The target was a bacterial MaoC family dehydratase.

Target sequence: MADFYFDDFTKGDSFSSPGMTVTESQIIDFAMRYDPQSFHTNVEAGEKSIFGGLVASGIHTVALTFRLLLMTGMLDNNLGSPGFDEMRWLKPVRPGDTLYATAEVLGTSPSKKHLDRGTVRFRYSARNQHGDEVFSVVGIQILRRRME

Starting binder sequence: GMSPAEKQAYLDQLLMKLVAEFHVMQAKKFAAEQNPGDKKLEKQLRKAYKKLDRAMPKFVSLFLVVVEGNDEELEAELELIAEDDAADAASDDD

Folding the sequences together gives this model.
Amino acid sequence: MADFYFDDFTKGDSFSSPGMTVTESQIIDFAMRYDPQSFHTNVEAGEKSIFGGLVASGIHTVALTFRLLLMTGMLDNNLGSPGFDEMRWLKPVRPGDTLYATAEVLGTSPSKKHLDRGTVRFRYSARNQHGDEVFSVVGIQILRRRME
Amino acid sequence: GMSPAEKQAYLDQLLMKLVAEFHVMQAKKFAAEQNPGDKKLEKQLRKAYKKLDRAMPKFVSLFLVVVEGNDEELEAELELIAEDDAADAASDDD
Repeated sequence: MADFYFDDFTKGDSFSSPGMTVTESQIIDFAMRYDPQSFHTNVEAGEKSIFGGLVASGIHTVALTFRLLLMTGMLDNNLGSPGFDEMRWLKPVRPGDTLYATAEVLGTSPSKKHLDRGTVRFRYSARNQHGDEVFSVVGIQILRRRME
Repeated sequence: GMSPAEKQAYLDQLLMKLVAEFHVMQAKKFAAEQNPGDKKLEKQLRKAYKKLDRAMPKFVSLFLVVVEGNDEELEAELELIAEDDAADAASDDD
């Protein structure tokens, strides 16, 4: 599989992950550790809530999105991120949902200070098995350039 | 190096911070939705999103190393982050 360096990204490029099914036990386990609200940990409470069922923590959805993006190889030479923007949680994630992640290159900029790297601006998105967008964000990633 | 418990505690701290900022954003979003057009509430919501934007990069970087890397890769990444933080404190990067 190809290693992706800064030089391999062009505005308009798109990347798609394989799917990953989210289970009830994964949702409860994450929430018991990090976000123990009743509608994330208790199926009966979830059913009585405004969500009408158990739903994943919004932060769990972020983690799942980036795990899926890792499977594409596009972040293999990532050095870090100066920031994110426009984070949106658009639909809840439920037990049995299968998530897919995409990334679109919005632009690239070689570093003037460091000749061995550049920045790539992405729009990341996660969608469920019905094509519904559940999460989106704009991220800037610092990537190594291919060295000669 | 960091023990497994120390690595888990560090990741837990980052996640707890993100969850807290997420809850603040959700509260501001609810208030703005209940009061459409209120510019003060819209400003508060934008500020809450900016705090999330600032908190997220370290979590994503460490999450990528912790989930996909081994203990040796994690230790090296943490040392590089600490060195970069010290260097950035001493320099004027635009």

All structures and binding outcomes here were predicted from modeled complexes, not measured.

Scored the binder's L64V variant; predicted verdict: inconsequential. Leu64, on helix 2, lay against the target's Leu70 and Leu75, while the shorter valine reached only Leu70. The Leu75 contact appeared dispensable, and the starting design remained the baseline.

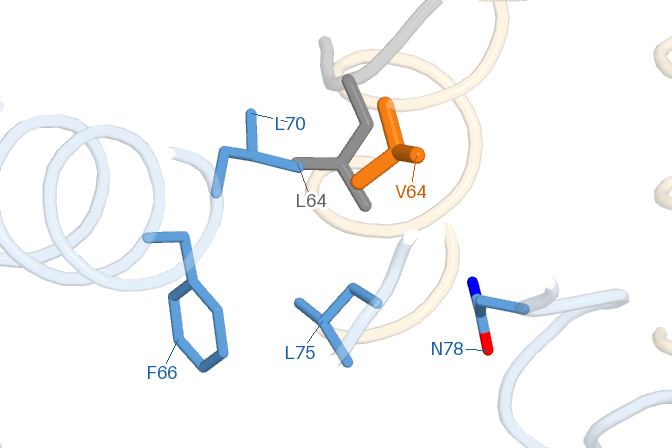
L64V, with the old side chain in gray, the new one in orange, and target residues Phe66, Leu70, Leu75 and Asn78 in blue. These views use one predicted model apiece and draw its polar contacts as dashes; the text follows the consensus of the predictions, so the two can differ.

When Q8S was introduced into helix 1, predicted binding weakened. Gln8 had only grazed the target's Arg33 and Tyr34, and serine made no lasting contact. The longer side chain may have helped at this edge, though such faint contacts explained little. Gln8 stayed.

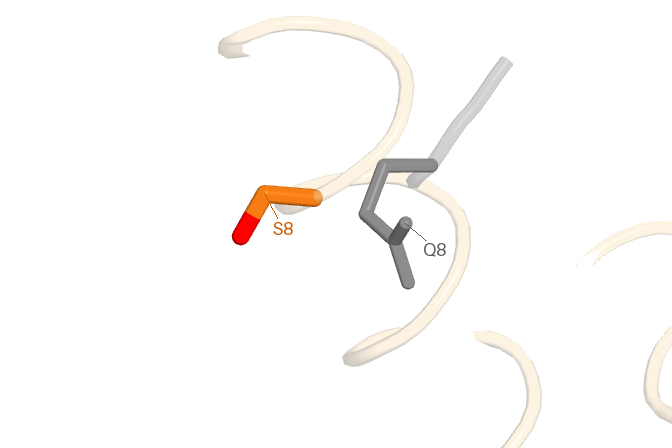
Q8S, with the old binder superimposed on the new pose and no target residue near enough to draw.

Computationally, the design carrying D12A bound less favorably than the baseline. Asp12, on helix 1, both rested against and hydrogen-bonded to the target's Tyr34. Alanine still touched that residue but could not form the bond, and the binder's Val19 also lost contact with it. Either loss could have contributed, and Asp12 was retained.

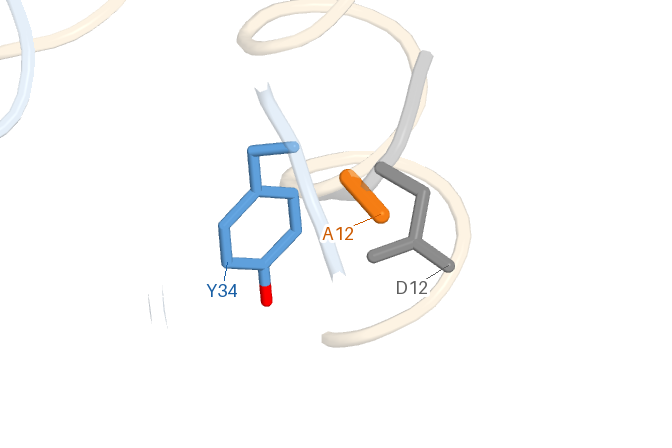
D12A beside the target's Tyr34.

With D93E introduced, the binder's predicted affinity held steady. Neither aspartate nor glutamate engaged the target consistently from this loop near the binder's C-terminus, so lengthening the acid by one carbon presumably changed little. The substitution was not carried forward.

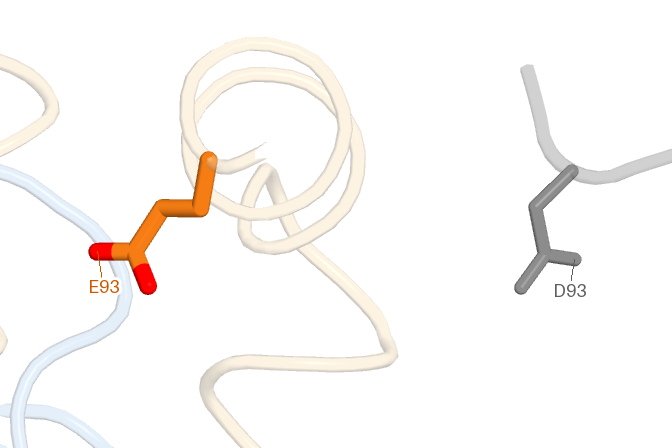
D93E, with the old binder overlaid on the new pose and no target residue within drawing range.

Scored the F22H variant; predicted verdict: beneficial. Phe22, on helix 1, sat against the target's Gly58, Ile59 and Trp89. Histidine kept Ile59 and Trp89 but no longer met Gly58. Its smaller, more polar ring may have fitted more comfortably near the glycine backbone while still offering a flat packing surface. This design became the baseline.

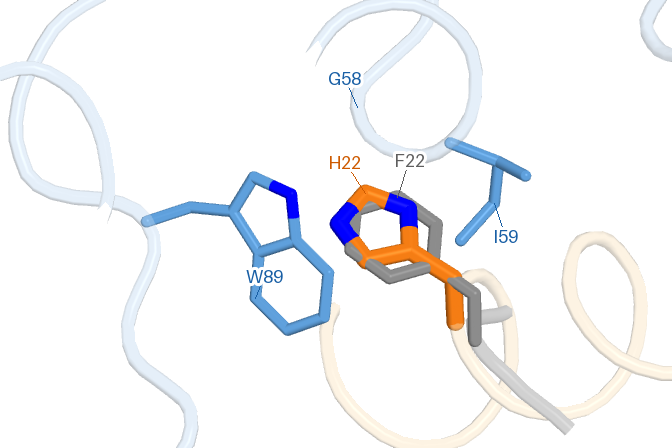
F22H among the target's Gly58, Ile59 and Trp89.

When L64V was introduced into the His22 baseline, predicted binding stayed about the same. Here Leu64 touched the target's Leu70, Leu75 and Asn78, and valine again kept only Leu70. The binder's Phe63 gained contact with target Leu70, perhaps compensating, while its Ile81 left target Gly80. Leu64 was kept.

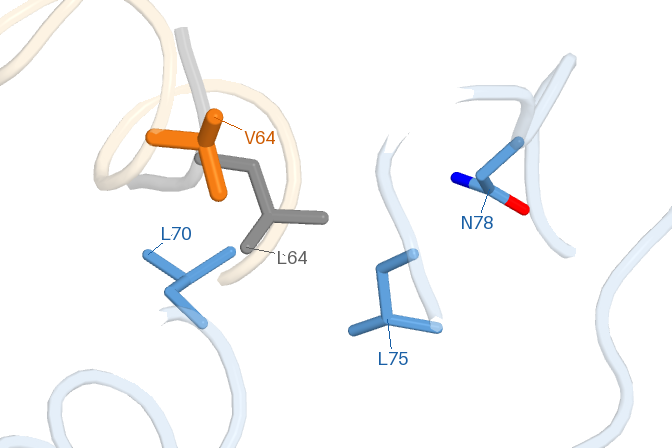
L64V near the target's Leu70, Leu75 and Asn78.

Computationally, the design carrying M56F bound far less favorably than the baseline. Met56, on helix 2, nestled among the target's Val62, Phe84 and Met87. Phenylalanine kept these and added Phe66. Elsewhere, binder Phe63 reached target Leu70, while binder Asp53 and Ile81 parted from target Asp85 and Gly80, respectively. The rigid ring probably fitted poorly in a hydrophobic site to which flexible methionine could adapt. Met56 stayed.

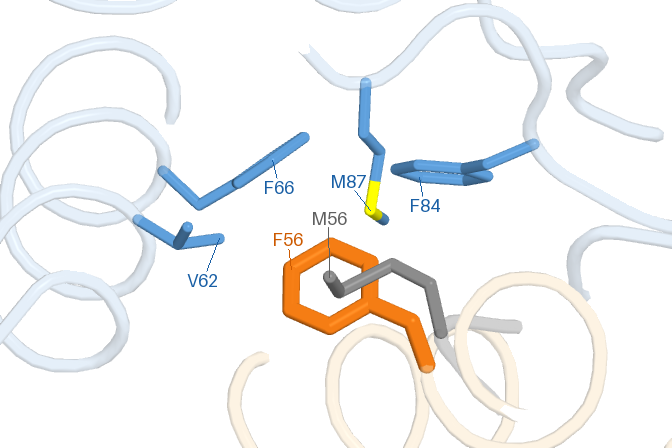
M56F among the target's Val62, Phe66, Phe84 and Met87.

With Y49D introduced into helix 2, predicted affinity fell. Tyr49 had leaned on the target's Arg88, whereas aspartate found no stable partner despite its complementary charge. The contacts from binder Asp53 to target Asp85 and from binder Ile81 to target Gly80 also disappeared. Aspartate was likely too short to replace the ring, and the substitution was dropped.

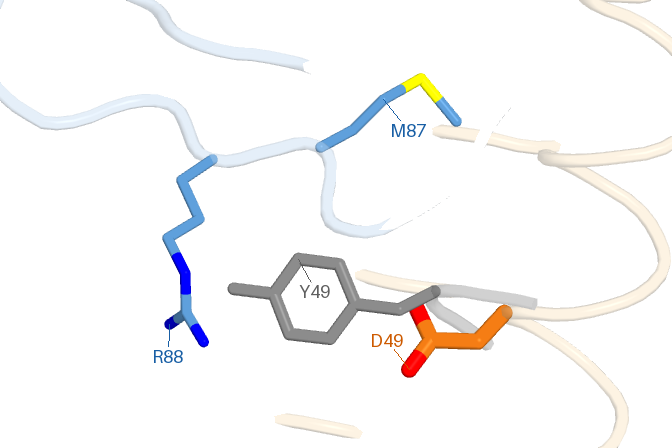
Y49D alongside the target's Met87 and Arg88.

Scored the V19N variant; predicted verdict: detrimental. Val19, on helix 1, fitted against the target's Tyr34, Asp35 and Ile59. Asparagine kept the latter two and hydrogen-bonded to the target's Ser57 and Tyr34 backbone. Binder Asp12 gained a salt bridge to target Arg33 and binder Met56 reached target Trp89, but binder Phe63 lost target Phe66. The new bonds apparently did not repay the cost of burying an amide in place of a hydrophobic group. Val19 remained.

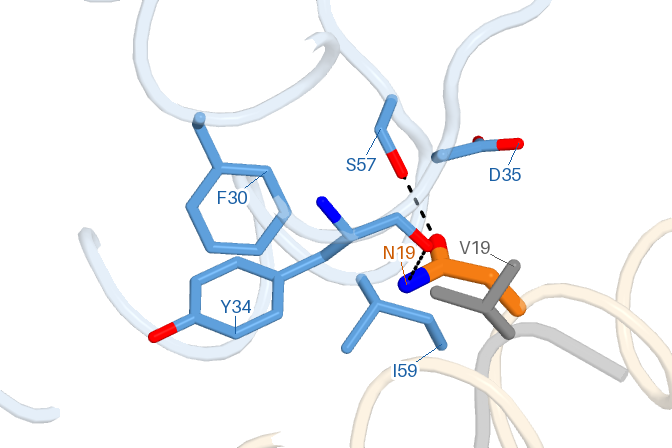
V19N with the target's Phe30, Tyr34, Asp35, Ser57 and Ile59.

When Y49W was introduced, modeled binding weakened. Tryptophan traded tyrosine's contact with target Arg88 for Met87 and Trp89, which the binder's Leu52 and Met56, respectively, also picked up. Meanwhile binder Asp53 lost contact with target Asp85, and binder Glu68 came near the like-charged target Asp76. The bulkier ring may have shifted helix 2 unfavorably. Tyr49 was retained.

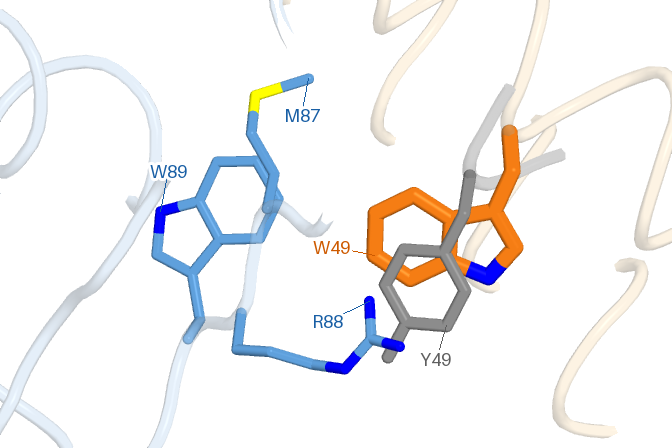
Y49W beside the target's Met87, Arg88 and Trp89.

Computationally, the design carrying D12W bound far less favorably than the baseline. Asp12 had hydrogen-bonded to the target's Tyr34, but the tryptophan variant could not be placed reliably on the target. That left no new contacts to explain the result. The baseline was unchanged.

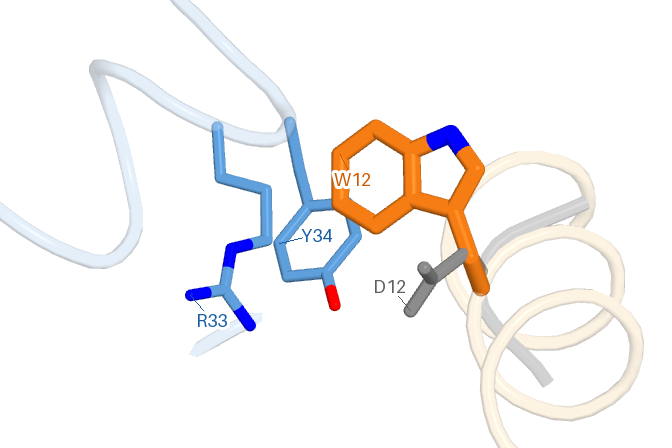
D12W superimposed on the earlier design's pose, with the target's Arg33 and Tyr34.

With H22W introduced, predicted affinity fell. Tryptophan kept histidine's contacts with the target's Ile59 and Trp89 and, like phenylalanine, also touched Gly58. The binder's neighboring His23 lost its hydrogen bond to target Gln37. Both larger rings had now fared worse than histidine, suggesting limited room here. His22 stayed.

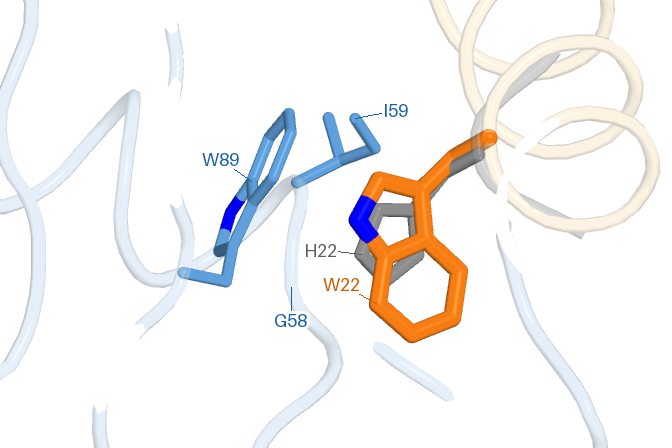
H22W against the target's Gly58, Ile59 and Trp89.

Scored the D12R variant; predicted verdict: inconsequential. Arginine gave up aspartate's hydrogen bond and packing with target Tyr34 and formed no persistent contact of its own. The binder's Leu15 and Met56 gained target Ile59 and Trp89, respectively, while its Ile81 lost target Gly80. The added packing may have offset the missing bond, a compensation not seen with alanine. Asp12 remained in the baseline.

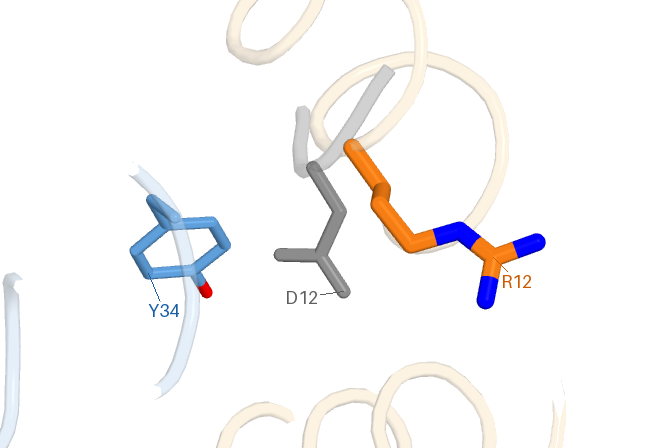
D12R near the target's Tyr34.

When D53R was introduced into helix 2, predicted binding improved. Asp53 had touched the target's Phe84 and hydrogen-bonded to the backbone of Glu86 and Met87, but it also sat against the negatively charged Asp85. Arginine formed a salt bridge with that aspartate and lay along Phe84 and Met87. Turning repulsion into attraction was the likeliest reason for the gain.

Nearby, binder Tyr49 left target Arg88 and hydrogen-bonded to Asp85 and the Glu86 backbone instead. Binder Met16 gained target Tyr34, while binder Pro57 and Ile81 lost target Gly83 and Gly80. This design, carrying F22H and D53R, became the baseline.

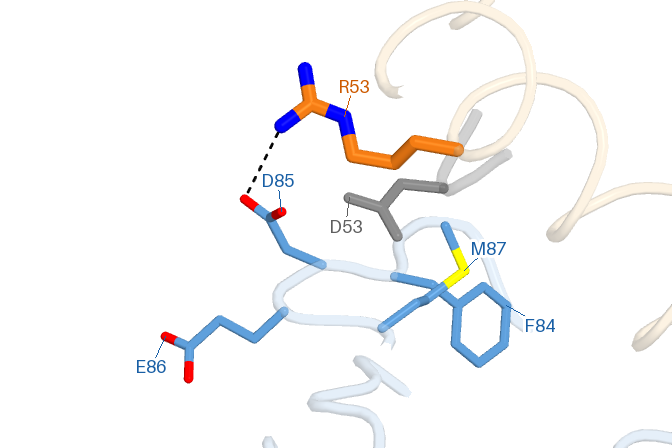
D53R with the target's Phe84, Asp85, Glu86 and Met87.

Computationally, the design carrying D12Q bound far less favorably than this baseline. Replacing the aspartate bonded to target Tyr34 with a longer, neutral amide left no trustworthy binding arrangement to inspect. Since arginine had been tolerated on the previous baseline, neither length nor loss of negative charge offered a simple explanation. Asp12 was kept.

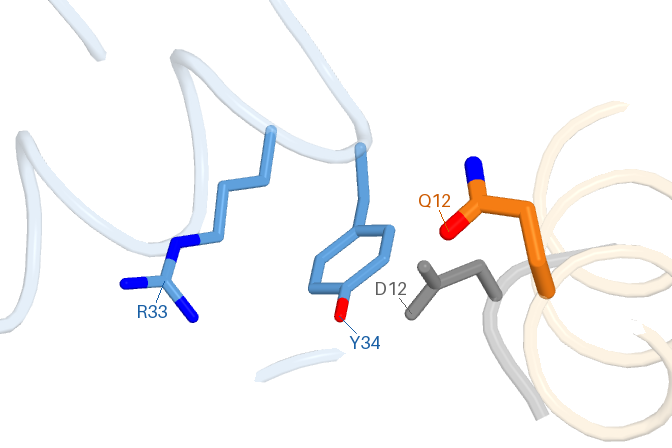
D12Q overlaid on the earlier design's pose, with the target's Arg33 and Tyr34.

With L15T introduced into helix 1, predicted affinity rose. Leucine and threonine both rested on the target's Phe30 and Tyr34, so the contacts did not account for the difference. A smaller, partly polar side chain may have sat more easily against those rings. The substitution was carried forward.

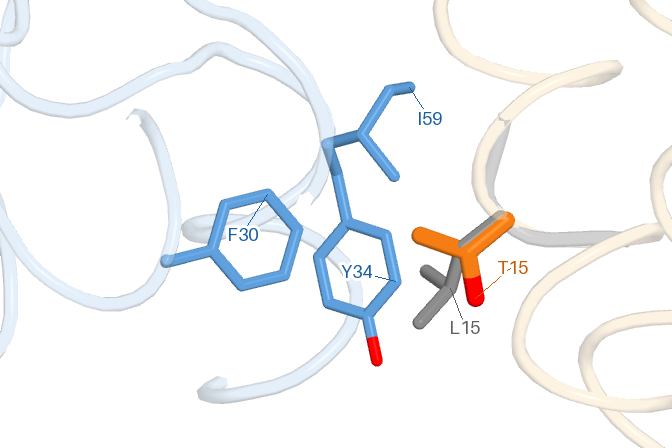
L15T near the target's Phe30, Tyr34 and Ile59.

The best design overall combined L15T, F22H and D53R. Its interface was modeled with confidence, and it was predicted to bind far better than the start.

Final binder sequence: GMSPAEKQAYLDQLTMKLVAEHHVMQAKKFAAEQNPGDKKLEKQLRKAYKKLRRAMPKFVSLFLVVVEGNDEELEAELELIAEDDAADAASDDD

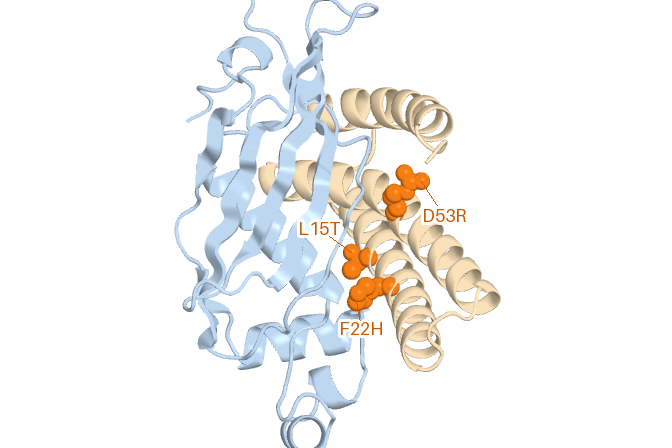
The whole final complex, with the target in pale blue, the binder in pale orange, and the side chains changed by L15T, F22H and D53R as orange spheres.

Against this target, the predictions favored an interface carried mainly by two binder helices, with a third touching the target's Leu79, Gly80, His114 and Ile142. Helix 1 did best with compact side chains: threonine at 15 against target Phe30 and Tyr34, hydrophobic valine at 19 against Ile59, and histidine at 22 beside Ile59 and Trp89. Binder Asp12 hydrogen-bonded to target Tyr34, and binder His23 to target Asp35 and Gln37.

On helix 2, the predictions favored tyrosine at 49, positively charged arginine at 53 opposite target Asp85, and flexible methionine at 56 among target Val62, Phe84 and Met87. Position 64 accepted either leucine or valine.

The binder choices they disfavored were larger rings at 22, 49 or 56, aspartate at 49 or 53, asparagine at 19, serine at 8, and alanine, glutamine or tryptophan at 12. Matching the target's local shape and charge appeared to matter more than adding contacts.